Scientist: The target is a TetR family transcriptional regulator C-terminal domain-containing protein from an unclassified Curtobacterium.

Target sequence: SLASSADTSVDGADYYRSAYRRFRETIRAGLTADVRDGREPATMDPVRGAKQLLALYDGLRLQSLLTADTDVVDEFDRAATRMRRGWSEQYEQPTYWDIPIAPRT

Starting minibinder: MEELQEMWDEIVELAENGDYEEAKELAEELIEMLQEAEANPPDDPEYTIEVAIMGSAAVVLAYLLKRRLEDR

This is the structural model for those sequences.
């Protein structure tokens, strides 16, 4: 996984970042086309979607390497499908605890 | 790595042309090749890392293509 490759970050980090961005850009472009063509809602951010799908798979892959009890592709399909179902909802960033939730007039 | 990259580029071109079933089938072949390459890595850290990155991206791309086919 990408996490297990952290020790290769020394002088090759720019090569890595370039390769990763290129592949992520392909995913982002596909999601952008999905929004344009009506397969995904306009409320979905293709940049975030691409990041989240890749992170989801990478995380599940790491767990599979550590436990050997996970069908990573099946788990990814299930989790990604749930993620997509949520893309039709408008996301409103929650108010954090140190910010008043209800204004006082 | 050039052959894997050419395969990736062909998948993208097929998807852009609307040939989703062919693109998905080729992506599944690429995924199998990348999984095998991860299991038997050569002594080349840049190759090993790029295989891992491309593998993750290929799975995601295949998923998106599968969804396009199910919506058709």
């Amino acid at each position: 996984s990408l996490a297990s490759s952290a020790d290769t970050s020394v002088d090759g980090a720019d090569y890595y970042r370039s390769a990763y961005r290129r592949f992520r850009e392909t995913i982002r472009a596909g999601l952008t086309a999905d929004v344009r063509d009506g397969r995904e809602p306009a409320t979905m951010d293709p940049v975030r979607g691409a990041k989240q799908l890749l992170a989801l798979y990478d995380g599940l892959r790491l767990q599979s390497l550590l436990t050997a009890d996970t069908d990573v592709v099946d788990e990814f399909d299930r989790a990604a499908t749930r993620m997509r179902r949520g893309w039709s909802e408008q996301y409103e960033q929650p108010t954090y605890w140190d910010i008043p939730i209800a204004p006082r007039t | 790595m050039e052959e894997l990259q050419e395969m990736w580029d062909e998948i993208v071109e097929l998807a852009e042309n609307g040939d989703y079933e062919e693109a998905k089938e080729l992506a599944e072949e690429l995924i199998e090749m990348l999984q095998e390459a991860e299991a038997n890595p050569p002594d080349d850290p840049e190759y090993t890392i790029e295989v891992a990155i491309m593998g993750s991206a290929a799975v995601v791309l295949a998923y998106l293509l599968k969804r396009r086919l199910e919506d058709r």

All structures here are computed, and every change in binding reflects how a model judges the variant's interface rather than a measurement.

What happens when the binder takes alanine 52 to phenylalanine and tyrosine 63 to tryptophan?

Colleague: That is a predicted gain, and the mutant becomes the incumbent. Both positions are in the binder's third helix. Ala52 has no stable contact, whereas Phe52 lies against target Arg61 and makes a backbone hydrogen bond with it. Trp63 keeps the tyrosine's packing on target Phe76, Asp77, Ala80 and Arg84, reaches Leu53 and Trp87 too, and trades hydrogen bonds to Thr81 for one to Asp77. The larger rings probably bury more surface, though either could be responsible.

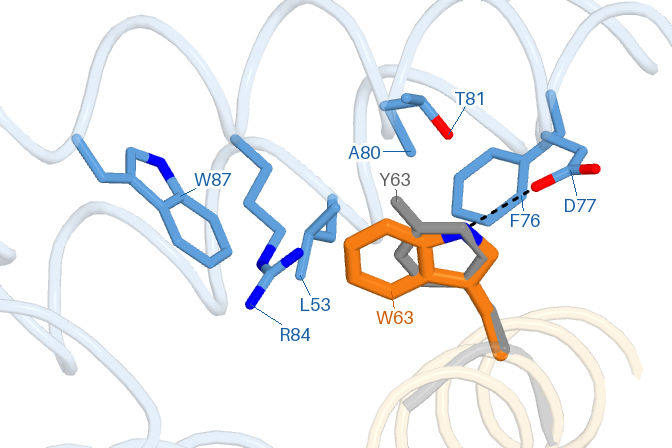
Tyrosine 63 to tryptophan, old side chain gray and new orange, with target residues including Leu53, Phe76 and Trp87 in blue. Each close-up shows one of several predicted models, with close polar atoms joined by dashes; only those that persist from model to model count as bonds in the text.

Scientist: From there, what about isoleucine 53 to leucine and serine 56 to proline?

Colleague: The pair is predicted to be tolerated, so the incumbent stays. Leu53 keeps target Tyr16 and Phe23 but loses Tyr20. Pro56 gives up the serine's hydrogen bonds to target Asp58 and Arg61, and rests on Tyr57 and Arg61. Those bonds seem dispensable.

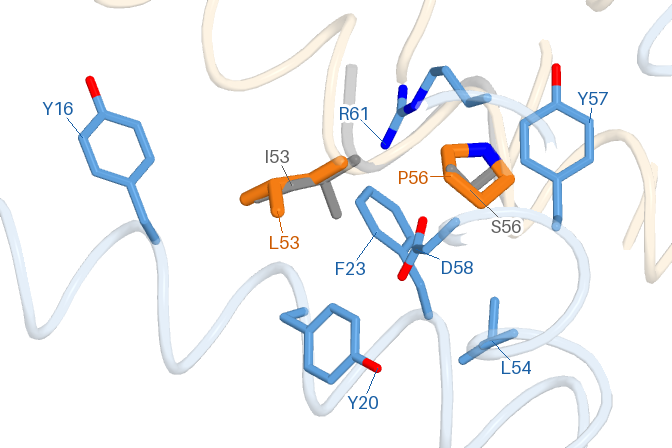
Serine 56 to proline and isoleucine 53 to leucine, with target Tyr16, Tyr20, Phe23, Tyr57, Asp58 and Arg61.

Scientist: And glutamine 5 to tryptophan, phenylalanine 52 to glutamine and glycine 55 to glutamine?

Colleague: No real change is predicted. In the first helix, Trp5 settles on target Arg22 and Phe23, which the glutamine only grazes. Gln52 still leans on target Arg61, and Gln55 adds a hydrogen bond to target Tyr57. Bonds to Arg61 from binder positions 52 and 56 disappear, perhaps offsetting the additions.

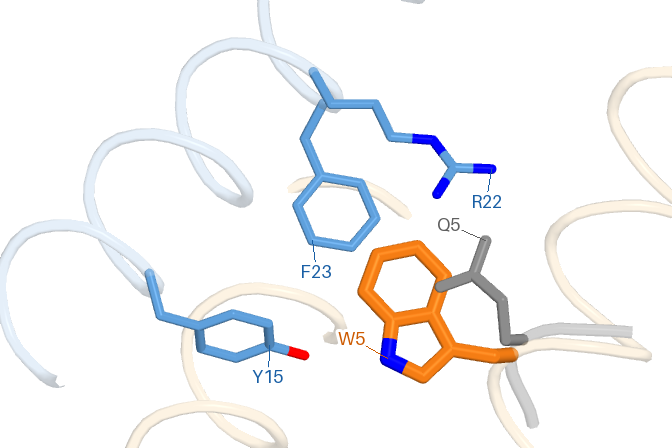
Glutamine 5 to tryptophan, with target Tyr15, Arg22 and Phe23.

Scientist: Suppose we take alanine 57 to glycine, leucine 64 to alanine and arginine 67 to lysine?

Colleague: These are predicted to be tolerated. Gly57 largely lets go of target Phe23, and Ala64 loses target Ile27 and Leu31. Lys67 stays against target Arg84, as the arginine does, but adds salt bridges to Asp34 and Glu40, which may make up for the lost packing.

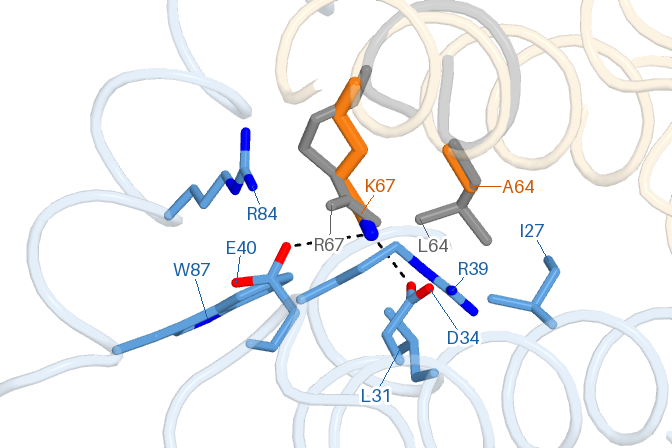
Arginine 67 to lysine and leucine 64 to alanine, with target Ile27, Leu31, Asp34, Glu40 and Arg84.

Scientist: How do isoleucine 49 to valine and glutamate 50 to lysine fare?

Colleague: They come out neutral in the prediction. At the start of the third helix, the shorter Val49 still reaches target Tyr16. Lys50 keeps the glutamate's packing on target Tyr15 without its hydrogen bond, suggesting that neither that bond nor the negative charge is essential.

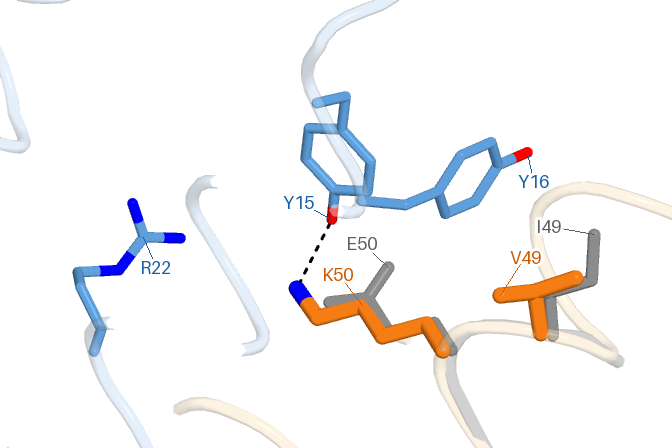
Glutamate 50 to lysine and isoleucine 49 to valine, with target Tyr15, Tyr16 and Arg22.

Scientist: What about glutamate 38 to lysine, leucine 61 to isoleucine and aspartate 71 to tyrosine?

Colleague: A predicted loss. In the second helix, Lys38 replaces a salt bridge to target Arg61 with two neighboring positive charges. Ile61 keeps target Ile27 and adds Thr26. Near the binder's end, Tyr71 abandons the salt bridge to target Arg84, packing on Arg39 and hydrogen bonding to the Gly38 backbone. Either broken bridge could explain the result.

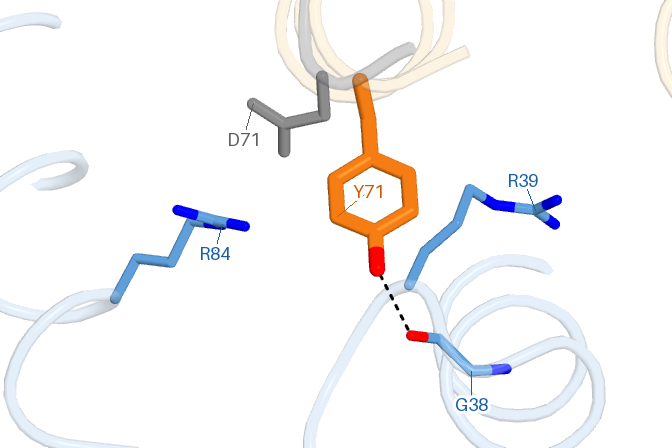
Aspartate 71 to tyrosine, with target Gly38, Arg39 and Arg84.

Scientist: And glutamine 35 to glutamate with phenylalanine 52 to arginine?

Colleague: That is predicted to be tolerated. Position 35, in the second helix, hardly meets the target either way. Arg52 loses the ring's contacts and brings positive charge near target Arg61. One would expect a cost, so the contacts leave this unexplained.

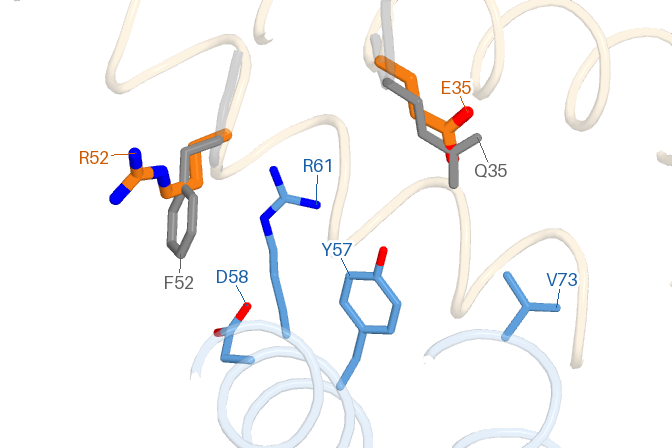
Phenylalanine 52 to arginine and glutamine 35 to glutamate, with target Tyr57, Asp58, Arg61 and Val73.

Scientist: What follows from serine 56 to valine, valine 60 to methionine and arginine 67 to lysine?

Colleague: A large predicted loss. Val56 keeps target Tyr57 but cannot form the serine's hydrogen bonds. Met60 meets the same target residues as the valine: Ile27, Leu53, Leu54 and Phe76. Binder Phe52 and Trp63 lose their bonds to target Arg61 and Asp77. Lys67 makes the same salt bridges as when it was tolerated, so I suspect crowding by the long methionine or the branched Val56.

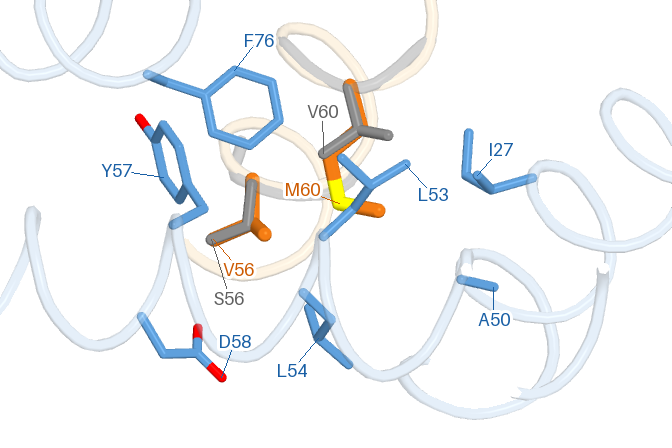
Valine 60 to methionine and serine 56 to valine, with target Ile27, Leu53, Leu54, Tyr57 and Phe76.

Scientist: How about phenylalanine 52 to alanine, tryptophan 63 to tyrosine and aspartate 71 to asparagine?

Colleague: This is predicted to be damaging. It restores two starting residues, removing the packing on target Arg61 at position 52 and on target Leu53 and Trp87 at 63. The uncharged Asn71 also loses the salt bridge to target Arg84. Any of these could contribute.

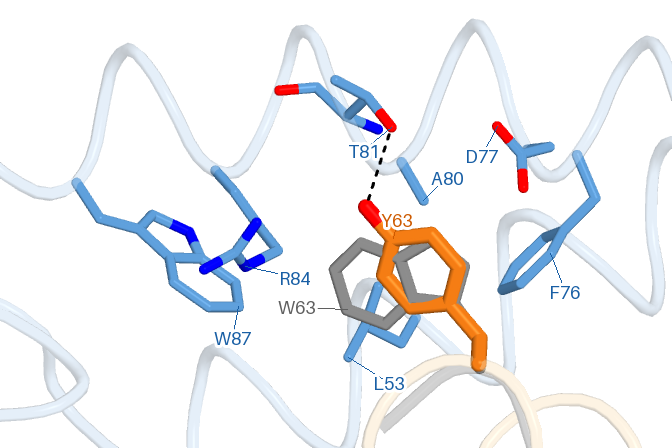
Tryptophan 63 to tyrosine, with target Leu53, Phe76, Asp77, Thr81 and Trp87.

Scientist: And serine 56 to proline, leucine 61 to tyrosine and leucine 64 to isoleucine?

Colleague: The combination is predicted to be advantageous, and all three carry forward in a new incumbent. Pro56 again exchanges hydrogen bonds for packing on target Tyr57 and Arg61. Tyr61 covers target Thr26 as well as Ile27, while Ile64 keeps target Leu31 and releases Ile27. The proline brought no gain alongside binder Leu53, so the broader ring at 61 is a plausible contributor, though it is never tested alone.

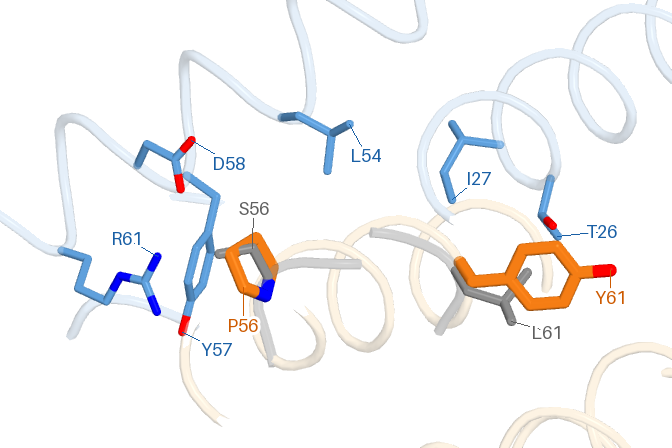
Serine 56 to proline and leucine 61 to tyrosine, with target Thr26, Ile27, Tyr57, Asp58 and Arg61.

Scientist: On that incumbent, what do isoleucine 49 to valine, methionine 54 to aspartate and aspartate 71 to serine do?

Colleague: They give a predicted loss. Val49, tolerated earlier, still meets target Tyr16. Asp54 puts a charge against target Phe23, where the nonpolar methionine is a more natural partner, and Ser71 drops the bridge to target Arg84. Binder Trp8 and Val12 also slip off target Thr26. Positions 54 and 71 are the likelier causes.

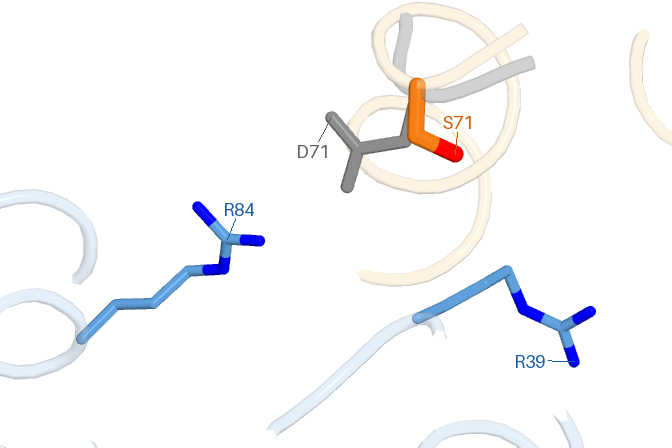
Aspartate 71 to serine, with target Arg39 and Arg84.

Scientist: What about glutamate 50 to alanine, phenylalanine 52 to alanine and alanine 57 to glycine?

Colleague: Together they are predicted to be damaging. The smaller residues stop packing on target Tyr15, Arg61 and Phe23, respectively, and glycine tends to loosen a helix. Gly57 was tolerated in other company, so the cost may be cumulative.

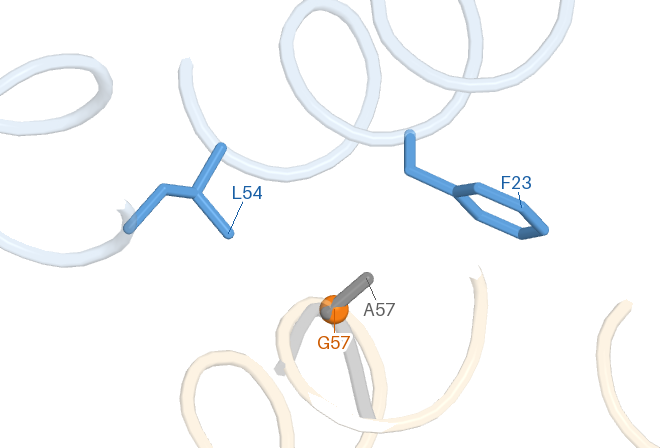
Alanine 57 to glycine, with target Phe23 and Leu54.

Scientist: And glycine 55 to leucine with valine 60 to alanine?

Colleague: The prediction is essentially unchanged. Leu55 gains packing on target Tyr57, where the glycine has none. Ala60 keeps only Ile27 of the valine's four target partners, and binder Trp63 picks up a hydrogen bond to target Thr81. Position 60 may accept shrinking more readily than lengthening.

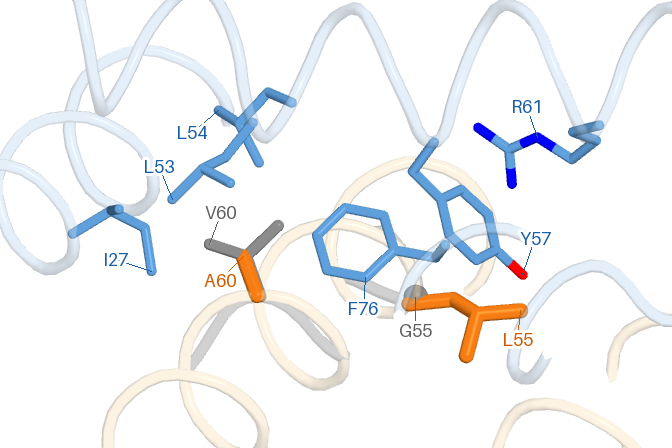
Valine 60 to alanine and glycine 55 to leucine, with target Ile27, Leu53, Leu54, Tyr57 and Phe76.

Scientist: Suppose we take glutamate 50 to valine, proline 56 to tyrosine and alanine 57 to methionine?

Colleague: That brings a predicted loss. Val50 stays on target Tyr15 without the hydrogen bond. Tyr56 and Met57 spread onto more of the target, both reaching Tyr20 and Leu54. But binder Val59 loses target Phe76, and binder Phe52 loses its bond to target Arg61. The extra bulk probably shifts the helix out of its seat.

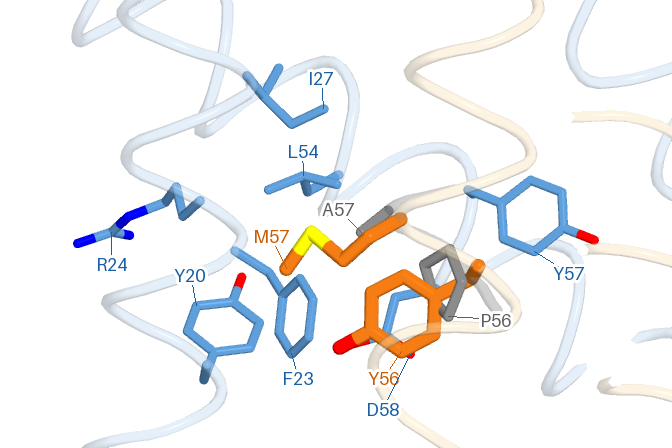
Proline 56 to tyrosine and alanine 57 to methionine, with target Tyr20, Phe23, Arg24, Leu54 and Tyr57.

Scientist: How do glutamate 50 to isoleucine, valine 59 to isoleucine and arginine 68 to tryptophan fare?

Colleague: They are predicted to be damaging. Ile50 swaps the hydrogen bond to target Tyr15 for added packing on Tyr16, and Ile59 keeps target Tyr57 but loses Phe76. Trp68 reduces the salt bridge with target Asp34 to a hydrogen bond and no longer bonds to the Gly30 backbone. That spot may prefer a positive charge, though the change at 59 could equally matter.

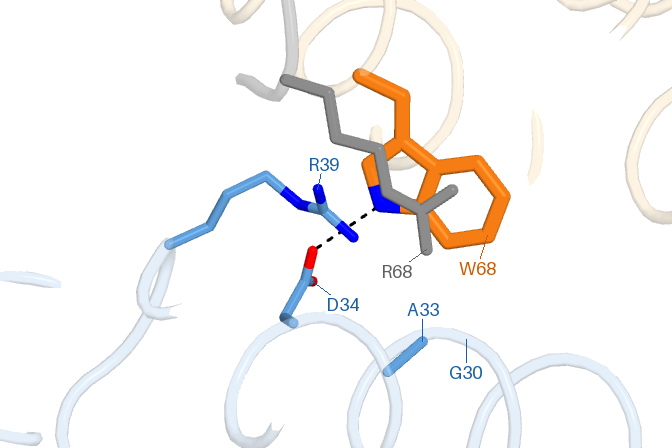
Arginine 68 to tryptophan, with target Gly30, Ala33, Asp34 and Arg39.

Scientist: And phenylalanine 52 to valine with proline 56 to alanine?

Colleague: The pair is predicted to be tolerated. Val52 still touches target Arg61, without the backbone bond, and Ala56 keeps target Tyr57 while losing Arg61. Neither ring seems required.

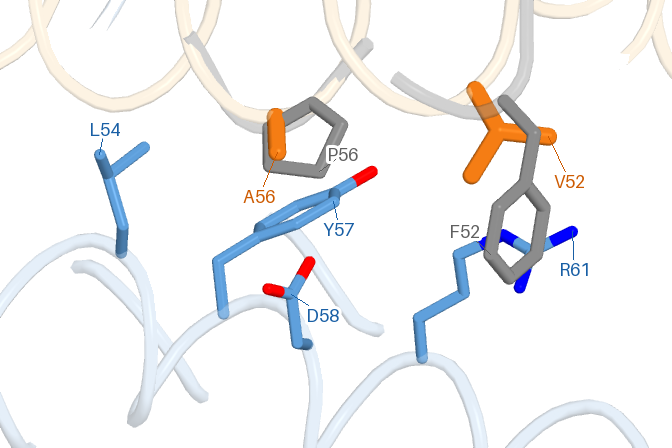
Proline 56 to alanine and phenylalanine 52 to valine, with target Leu54, Tyr57, Asp58 and Arg61.

Scientist: What about glutamate 38 to arginine and arginine 67 to glutamine?

Colleague: Neither gain nor loss is predicted. Arg38 turns the salt bridge with target Arg61 into a like-charge pairing, while Gln67 replaces such a pairing at target Arg84 with a hydrogen bond. Binder Glu50 also gains a bridge to target Arg22. These effects may cancel, but the bridge from position 38 looks expendable.

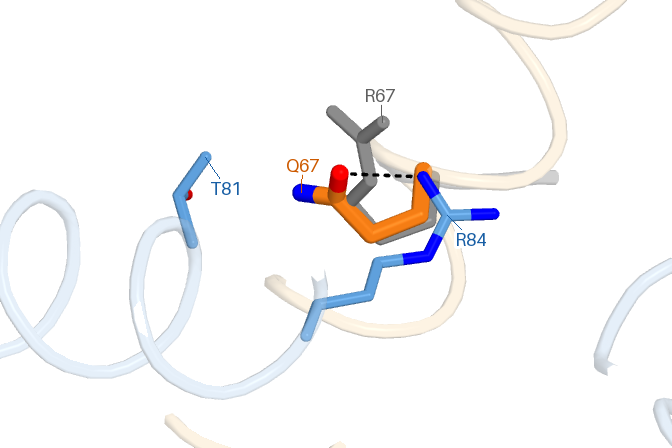
Arginine 67 to glutamine, with target Thr81 and Arg84.

Scientist: And glutamate 50 to valine, phenylalanine 52 to histidine and valine 60 to alanine?

Colleague: This mutant is predicted to be tolerated. Val50 keeps only its packing on target Tyr15. His52 preserves the contacts with target Arg61, adds another hydrogen bond there and reaches Tyr16. Ala60 again retains just target Ile27, with binder Trp63 bonding to target Thr81. The additions may balance the lost packing.

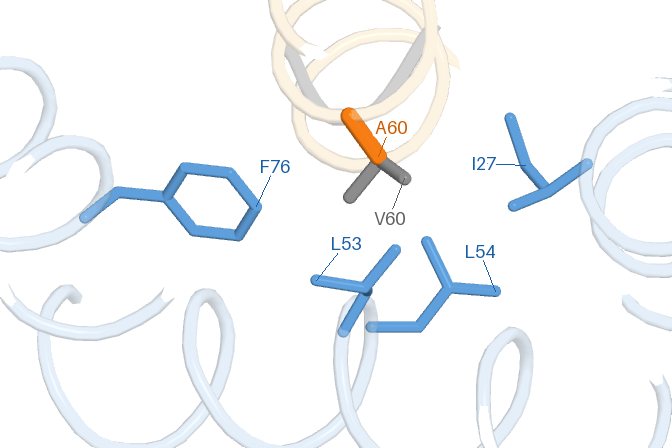
Valine 60 to alanine, with target Ile27, Leu53, Leu54 and Phe76.

Scientist: Which design comes out best overall?

Colleague: The incumbent carrying Phe52, Pro56, Tyr61, Trp63 and Ile64. It is a large predicted gain over the start, with a confidently modelled interface.

Final sequence: MEELQEMWDEIVELAENGDYEEAKELAEELIEMLQEAEANPPDDPEYTIEVFIMGPAAVVYAWILKRRLEDR

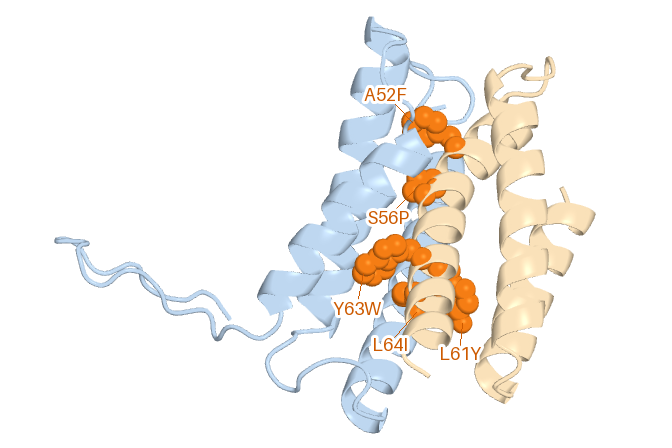
The final complex, target pale blue and binder pale orange, with side chains that differ from the start as orange spheres.

Scientist: So what does this target want from a binder?

Colleague: The predictions favor a largely nonpolar face on the third helix, supported by binder Trp8 and Val12 at target Thr26. Binder Ile53, Met54 and Ala57 cover target Phe23, and binder Val59 and Val60 meet target Phe76. The gains come with tryptophan at 63, reaching target Leu53 and Trp87, and tyrosine at 61, over target Thr26 and Ile27. Position 52, beside target Arg61, accepts varied side chains, though both returns to alanine accompany losses. Positions 56, 57 and 60 seem best kept compact.

At the helix's end, the predictions favor keeping Arg68 against target Asp34 and Asp71 against target Arg84, while positions 38, 50 and 67 are more forgiving. Since mutations always come in groups, these preferences are inferences. The changes to avoid, on that basis, are bulk in the middle of the helix, a charge at 54 and the removal of those two salt bridges.